# Nanobody loop edits against a Bacillales CDI immunity protein

Target, a CDI immunity protein domain-containing protein from Bacillales: MEDKNKKLVNYYFQVLGDDRFLKVLEKLAGGEGYGIEHVWCVFAEDYEEWEEDYFGDEGIAFYFDYPAVEEDEEVIIDYETLFIYLKEITGDYIARHPENESEIEKYMNKIKERYQIKKSWKVNHLGGNQ

Starting nanobody (VHH): QVQLQESGGGLVQAGGSLRLSCAASGSITRRNGWGWYRQAPGKQRELVAAINILEITNYANSVKGRFTISRDNAANTVYLQMNSLKPEDTAVYYCNVSKRTGLDSKEEYWGQGTQVTVSS

Predicted complex (target, then binder):
């Protein structure tokens, strides 16, 4: 399941393409979703509980609908997991586009701040255990 | 492609009850929402009731306490139980299914409508 989720999040960036890469990171850094028809992501806080796509109070969802995939797929992950995936994905992008490294670092720092806010409510009560 | 078939409309006396059904055929994902809308002659179509996959509901103020929307996911069917009917409820009732297809885009499918007539 973890390998499948990572593959699908990679696929999201592959489908959107490198020409949209910086835009996607800018949106994620601002807590906003982004996508094209049949391939998009949204944050949990974008939905009220009565909305058809509500999936809970926290996290980010990536949706992949036919015909972008053979059968509709979705990935729902927390912000810590998102950041872990983004570190690898942005590393690969920088290898292809080293001129954009400083802008990528700016967006990743903003996302990390968002992650740290969520991480603080997950703090171990017993001083570093788990 | 989704196709919707409404049933259960008709003529009923004020104070009576009707149960509308709407069955969907074709490919429906769990990420759809169902709604019932109505349109009286010379008026705009208005939302009556909506229900999402978590069965959280939303009702027009004019029908709260009298109408109940429910869904049967195994049968791909939505229902509208209409109790304590009033002449003001007379309208063509349409079911609607919506599926989000992108961040800011949806596909919506509509039934042909079923007439509900409430006589005094």
């Amino acid at each position: 399941m973890e390998d499948k989720n990572k593959k699908l999040v990679n696929y999201y960036f592959q489908v959107l393409g490198d020409d949209r890469f910086l835009k996607v990171l800018e949106k994620l850094a601002g807590g906003e979703g982004y996508g094209i028809e049949h391939v998009w992501c949204v944050f949990a806080e974008d939905y009220e509980e009565w909305e058809e796509d509500y999936f809970g109070d926290e996290g980010i969802a990536f949706y992949f609908d036919y015909p972008a995939v053979e059968e509709d797929e979705e990935v729902i992950i927390d912000y810590e997991t998102l950041f872990i995936y983004l570190k690898e994905i942005t590393g690969d992008y920088i290898a292809r586009h080293p001129e954009n490294e400083s802008e990528i670092e700016k967006y990743m720092n903003k996302i990390k701040e968002r992650y740290q806010i969520k991480k603080s409510w997950k703090v171990n009560h017993l001083g570093g255990n788990q | 492609q989704v196709q919707l078939q409404e049933s259960g409309g008709g003529l009923v006396q004020a104070g009576g009850s009707l149960r509308l059904s709407c069955a969907a055929s074709g490919s429906i994902t769990r990420r759809n929402g169902w709604g019932w809308y109505r349109q009286a002659p010379g008026k705009q179509r208005e939302l009556v009731a909506a229900i999402n996959i978590l069965e959280i509901t939303n009702y027009a103020n004019s029908v709260k306490g009298r109408f109940t929307i429910s869904r049967d996911n195994a049968a791909n069917t939505v229902y509208l139980q209409m109790n304590s009917l009033k002449p003001e409820d007379t309208a063509v009732y349409y079911c609607n299914v919506s599926k989000r297809t992108g961040l800011d885009s949806k596909e919506e499918y509509w039934g042909q409508g079923t007439q509900v007539t409430v006589s005094s």

The site combined strand residues of the target, including W40, Y63 and E74, with loops carrying E37, H38, D65, D72 and the stretch from Y47 to G56. It was rich in both acidic and aromatic side chains. All structures and outcomes here were computed, and none was measured in a laboratory.

Residues are numbered sequentially along each chain, without an antibody numbering scheme. Each step edited the binder and was compared with the baseline, the best design up to that point.

## The binder's loops on the acidic surface

In step 1, R30->A/N52->P appeared detrimental to predicted binding. In CDR1, R30 had formed a salt bridge with target E74. In CDR2, N52 had hydrogen-bonded to the backbone of target E49 and E51 and rested against E52. Neither replacement can make those polar contacts, and proline also constrains the loop. The variant could not be placed reliably, and the effects of the two edits could not be separated.

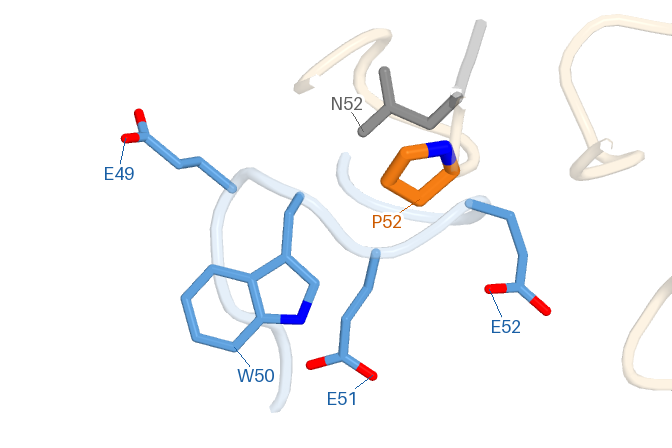
N52->P laid onto the baseline pose near target E49, W50, E51 and E52, with the old side chain gray, the new one orange and target residues blue. Dashes in these pictures mark polar contacts in a single prediction; the text goes by what most predictions agree on, which may be fewer bonds.

In step 2, the model output for T29->I/R31->K/G102->M was impaired binding, with an uncertain pose. Binder R31, in CDR1, had lain against target Y63 while pairing with D65 and E74. Lysine keeps the charge but lacks the flat guanidinium group that suits such a combined role. T29 had only grazed target D72, and G102 in CDR3 had grazed I36 and W40, so added bulk at either may also have mattered.

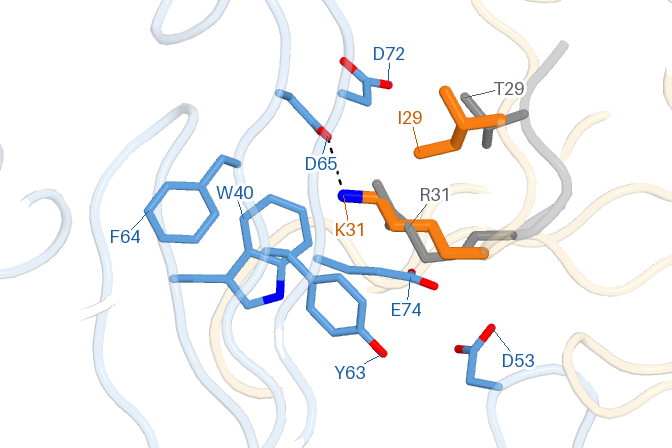
R31->K and T29->I, shown with target residues including Y63, D65, D72 and E74.

Bearing T101->P/L103->W in CDR3, the binder of step 3 was predicted to bind less strongly. The backbone of T101 had hydrogen-bonded to that of target H38, and L103 had nestled against target G33, Y34 and W40. Proline has no amide hydrogen to donate, and tryptophan may have been too large for leucine's space. No dependable pose emerged to test either explanation.

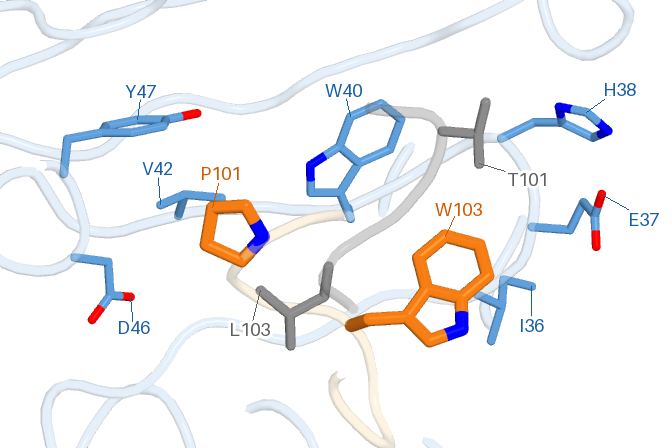
L103->W and T101->P, shown with target residues including H38, W40 and V42.

In step 4, R31->M/I56->L appeared unfavorable for computed binding, and the binder's position was unresolved. Methionine could not preserve the salt bridges from R31 to target D65 and E74. Their loss seemed the likelier cause, although leucine also reshaped a CDR2 side chain that had touched target E49.

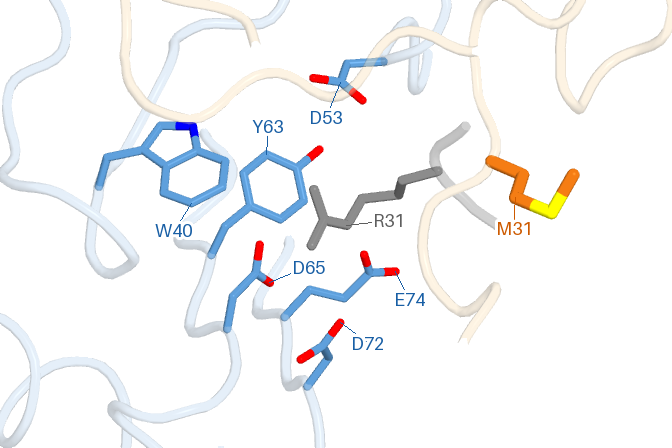
R31->M laid onto the baseline pose, near target Y63, D65 and E74.

For T29->L, in step 5, the model indicated essentially unaltered binding. The threonine had made only marginal contact with target D72, so there was probably little to lose. The leucine variant's pose was uncertain, and the edit was not kept.

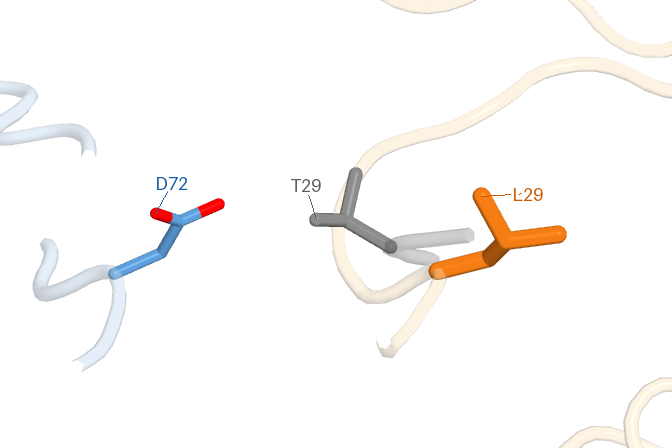
T29->L beside target D72.

With G33->S/S98->L, the binder of step 6 was expected to bind more weakly and had no well-defined placement. Both positions faced target E52: G33 brushed it from CDR1, and S98 hydrogen-bonded to it from CDR3. Leucine removed the hydroxyl and put a nonpolar group by a carboxylate, while serine may have crowded the space glycine left open. The starting design remained the baseline.

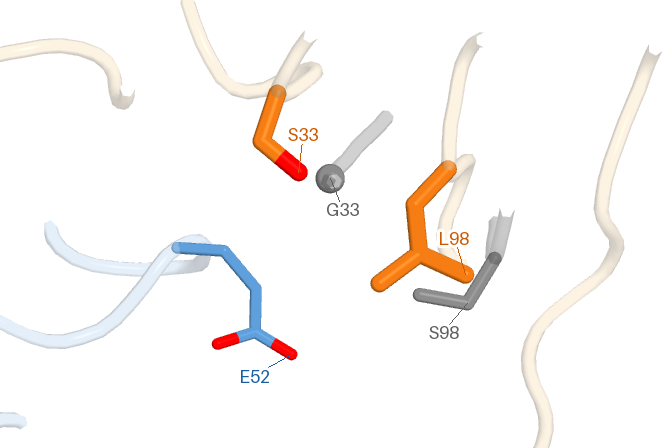
S98->L and G33->S around target E52.

## CDR3 beside H38 and W40

In step 7, T101->I/S105->T appeared beneficial to predicted binding and became the baseline. Binder position 101 exchanged its backbone hydrogen bond to target H38 for light contacts with E37, W40 and D65. Position 105 had no consistent contact before or after. The clearer gains were at binder R100, which now lay against target Y47 and formed a salt bridge with E51, suggesting that the loop had settled differently.

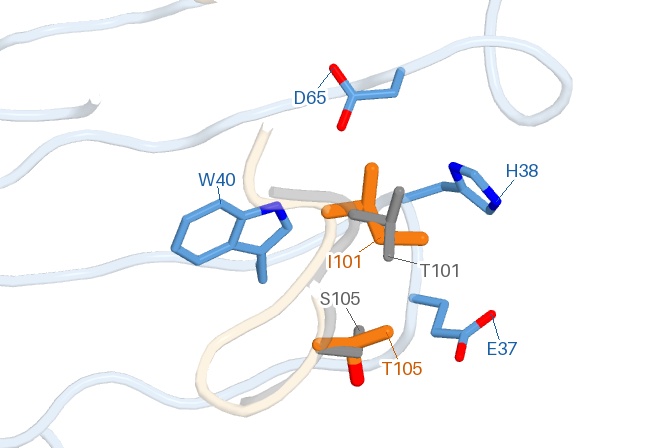
T101->I and S105->T, shown with target E37, H38, W40 and D65.

The model output for T29->I/I101->Y, in step 8, was severely impaired binding, without a trustworthy pose. A tyrosine ring may not have fitted where isoleucine lightly met target E37, W40 and D65. The edit near target D72 could also have contributed, as T29->I was never tested alone.

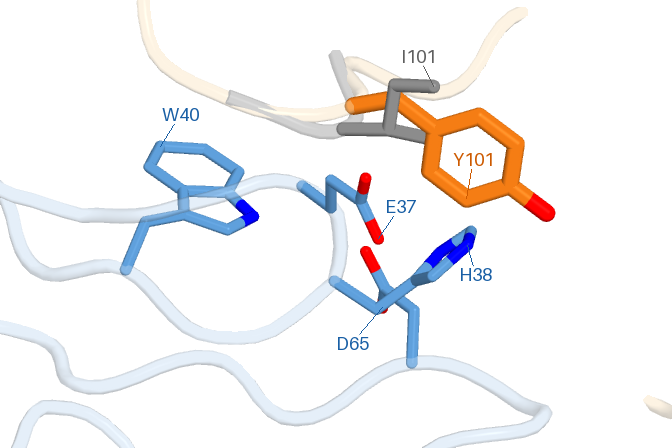
I101->Y among target E37, H38, W40 and D65.

Carrying only I101->S, the binder of step 9 was predicted to bind less strongly, and its placement was again unclear. Serine gave up the branched hydrocarbon that had reached toward target W40. This single edit showed that the side chain mattered despite its light contacts, perhaps through nonpolar contact or by shaping the loop.

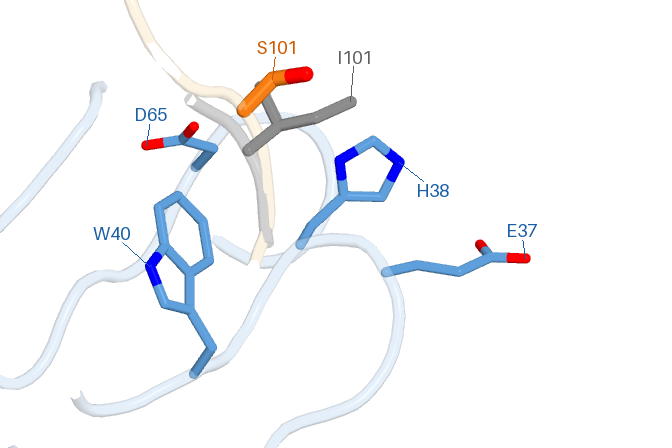
I101->S among target E37, H38, W40 and D65.

## The target's Y47–G56 loop

In step 10, G33->E/L54->A appeared harmful to modelled binding. Binder E33 pressed against target E52, bringing two negative charges together. In CDR2, alanine lost the contact of L54 with target Y54 and only skimmed W50. Binder N52 also lost its hydrogen bond to E49, and R100 its contacts with Y47 and E51, although R31 gained contact with W40. Repulsion and lost packing were both plausible causes.

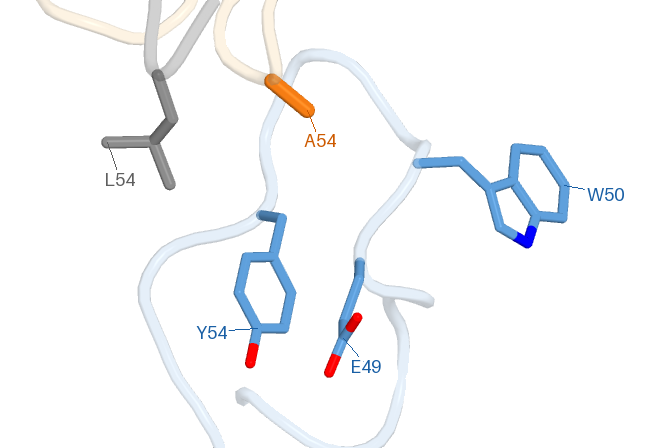
L54->A beside target E49, W50 and Y54.

For R31->Y/L54->M/I56->Y, in step 11, the model indicated greatly impaired binding and gave no reliable arrangement. Tyrosine at 31 removed the charge that had paired with target D65. The other edits replaced compact aliphatic contacts, L54 on target Y54 and I56 on E49 and W50, with longer or bulkier groups. Every variant lacking R31 had now fared poorly, though each carried other edits.

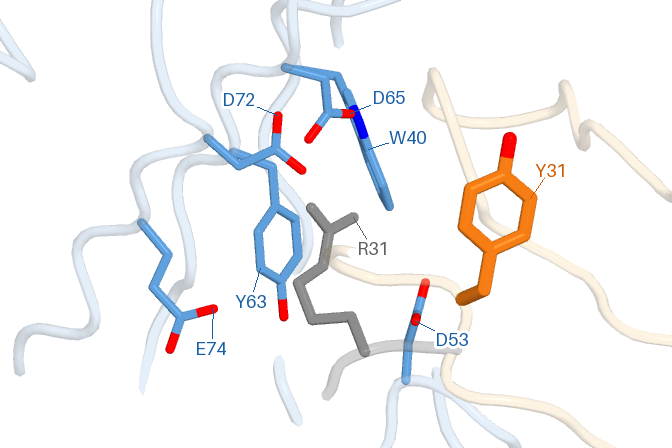
R31->Y laid onto the baseline pose, near target Y63, D65 and E74.

Bearing R100->G, the binder of step 12 was predicted to bind far less strongly and could not be positioned with confidence. The arginine had lain against target W40, Y47 and D53 and paired with E51, its long, charged side chain suiting both rings and acids. Glycine removed all of this and probably loosened CDR3. Here the loss could be assigned to one position.

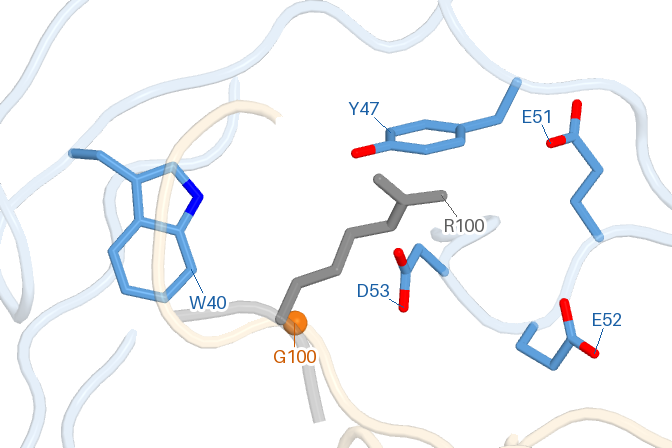
R100->G, shown with target W40, Y47, E51, E52 and D53.

In step 13, N52->R/K99->M appeared strongly detrimental to predicted binding, and no pose was well supported. Arginine was probably too long to reproduce the close hydrogen bonds from N52 to the backbone of target E49 and E51. Methionine in CDR3 removed the salt bridge from K99 to target D72. Either change could have explained the result.

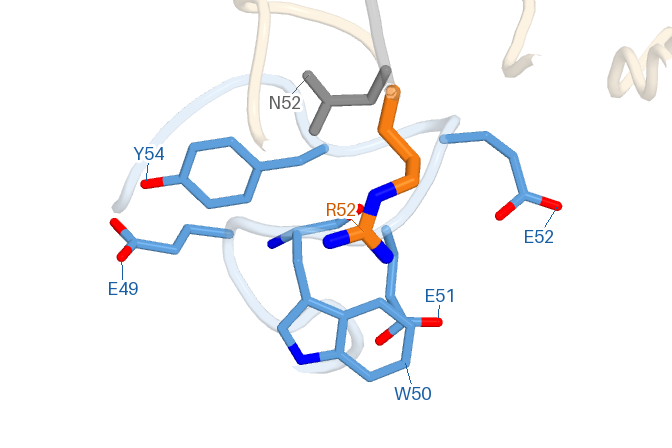
N52->R laid onto the baseline pose, near target E49, W50, E51 and E52.

The model output for T29->S/I53->R, in step 14, was improved binding, and both edits entered the baseline. Serine kept the faint contact with target D72. In CDR2, I53 had only brushed target E52 and Y54, whereas arginine packed against D53 and Y54 and reached E74 to form a salt bridge. Binder L54 also gained contact with target F55. The contacts pointed to arginine filling an underused position, although that edit was not isolated.

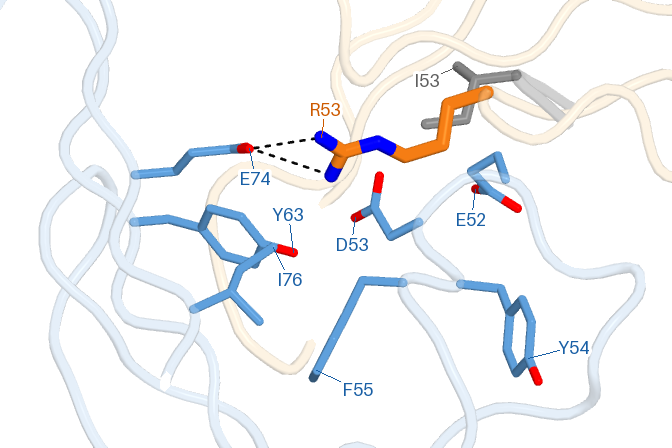
I53->R, shown with target residues including D53, Y54, F55 and E74.

## CDR3 near E37, and the rim of the site

With E55->D/G102->S/K106->Y, the binder of step 15 was predicted to bind more strongly, and all three edits were carried forward. Binder position 55 made no lasting contact in either form. S102 rested on target E37, where glycine had only grazed W40. In CDR3, Y106 replaced a salt bridge to target E52 with packing on the same residue, and binder N52 gained contact with E51. A closer fit may have outweighed the lost charge pair.

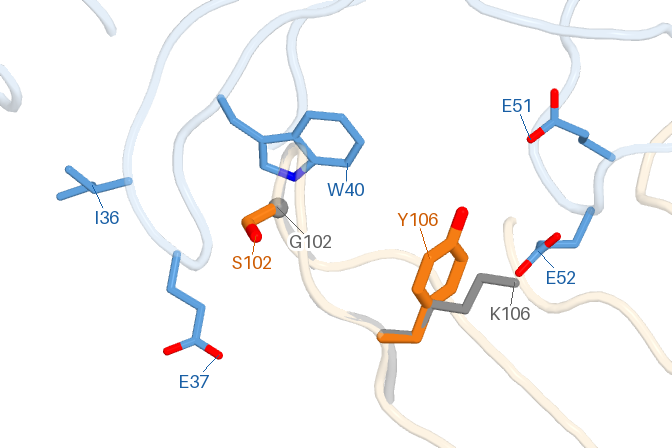
K106->Y and G102->S, shown with target residues including E37, W40 and E52.

In step 16, R100->Y/S102->L appeared highly unfavorable for computed binding. Tyrosine still packed on target W40 and D53 but lacked the salt bridge to D46 and hydrogen bond to Y47 that arginine made in this baseline. L102 lay against target G35, I36 and W40 instead of E37. Binder R31 and Y106 gained polar contacts, while N52 and R53 lost contacts with the E51–D53 stretch. Packing alone seemed insufficient at 100, though the leucine may also have displaced the loop.

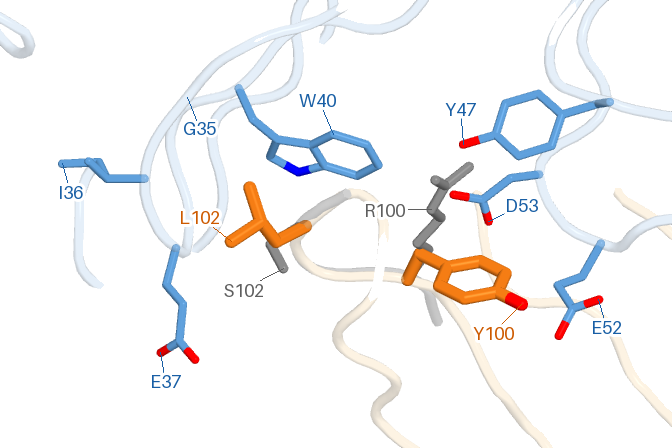
R100->Y and S102->L, shown with target residues including I36, E37, W40, Y47 and D53.

For I56->R/I101->T, in step 17, the model indicated impaired binding. R56 formed a salt bridge with target E49 but lost isoleucine's contact with Y54. T101 kept the backbone bond to target H38 but lost the packing on E37 and H38 and the hydrogen bond to W40 that I101 had by then acquired. Binder R100 and Y106 gained polar contacts with target D53, while N52 and R53 again lost contacts. The added salt bridges apparently did not compensate for a poorer fit.

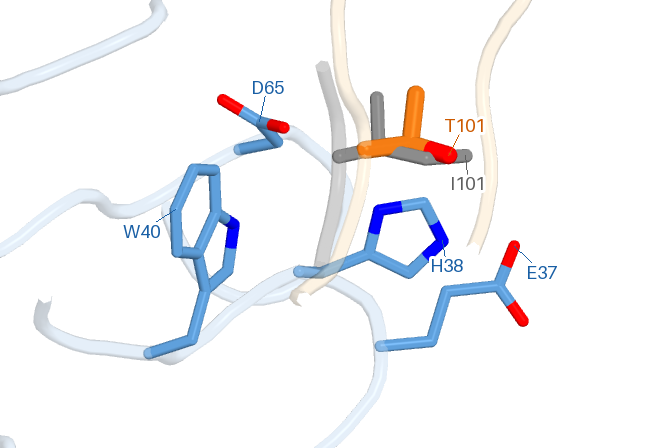
I101->T among target E37, H38, W40 and D65.

Bearing R30->S, the binder of step 18 was expected to bind more strongly, and the edit was kept. Serine made no stable target contact, giving up both packing and a salt bridge with E74. Binder R53 gained hydrogen bonds to the backbone of target D53 and Y54 while losing its E52 backbone bond and Y54 packing. N52 gained contact with target W50, and R100 lost its bond to Y47. One possible explanation was that R30 had competed with R53 for E74.

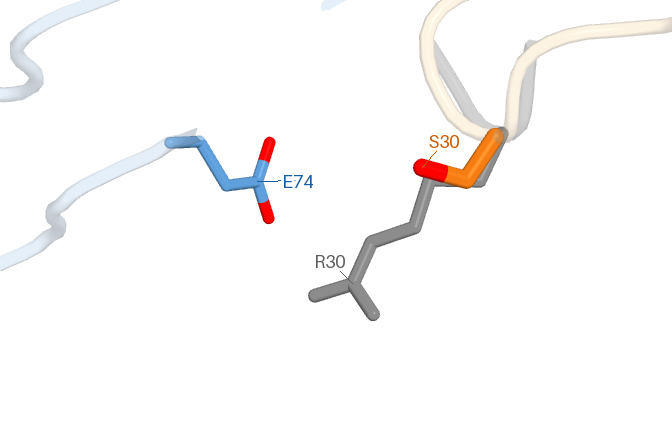
R30->S beside target E74.

## The resulting interface

The best design carried T29->S/R30->S/I53->R/E55->D/T101->I/G102->S/S105->T/K106->Y. Its predicted binding was far better than that of the starting design, and its interface was modelled with confidence.

Final sequence: QVQLQESGGGLVQAGGSLRLSCAASGSISSRNGWGWYRQAPGKQRELVAAINRLDITNYANSVKGRFTISRDNAANTVYLQMNSLKPEDTAVYYCNVSKRISLDTYEEYWGQGTQVTVSS

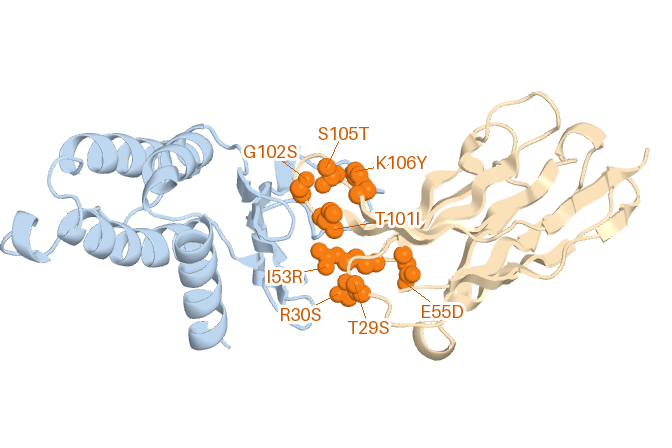
The whole final complex, with the target pale blue, the binder pale orange and side chains that differ from the start as orange spheres.

The predictions favored positive side chains at particular binder positions: R31 and K99 for target D65 and D72, and R53 for E74. They also favored R100 against target W40 and D53, the position with the clearest evidence from a single edit. Positive charge was not useful everywhere, since designs improved after losing it at 30 and 106.

Small polar residues suited the close contacts: N52 at the backbone of target E49 and E51, S98 at E52, S29 at D72, and S102 and T105 at E37. Medium aliphatic residues suited the aromatic patches, with L54 on target Y54 and F55, I56 on W50 and Y54, I101 on H38, and L103 on Y34, W40 and V42. Binder Y106 supplied a ring against target E52.

The predictions disfavored removing R100 and shrinking I101 to serine. On weaker evidence from combined edits, they also disfavored replacing R31 or N52, adding an acid beside target E52, introducing proline at backbone contacts, and placing large side chains at binder positions 101 to 103.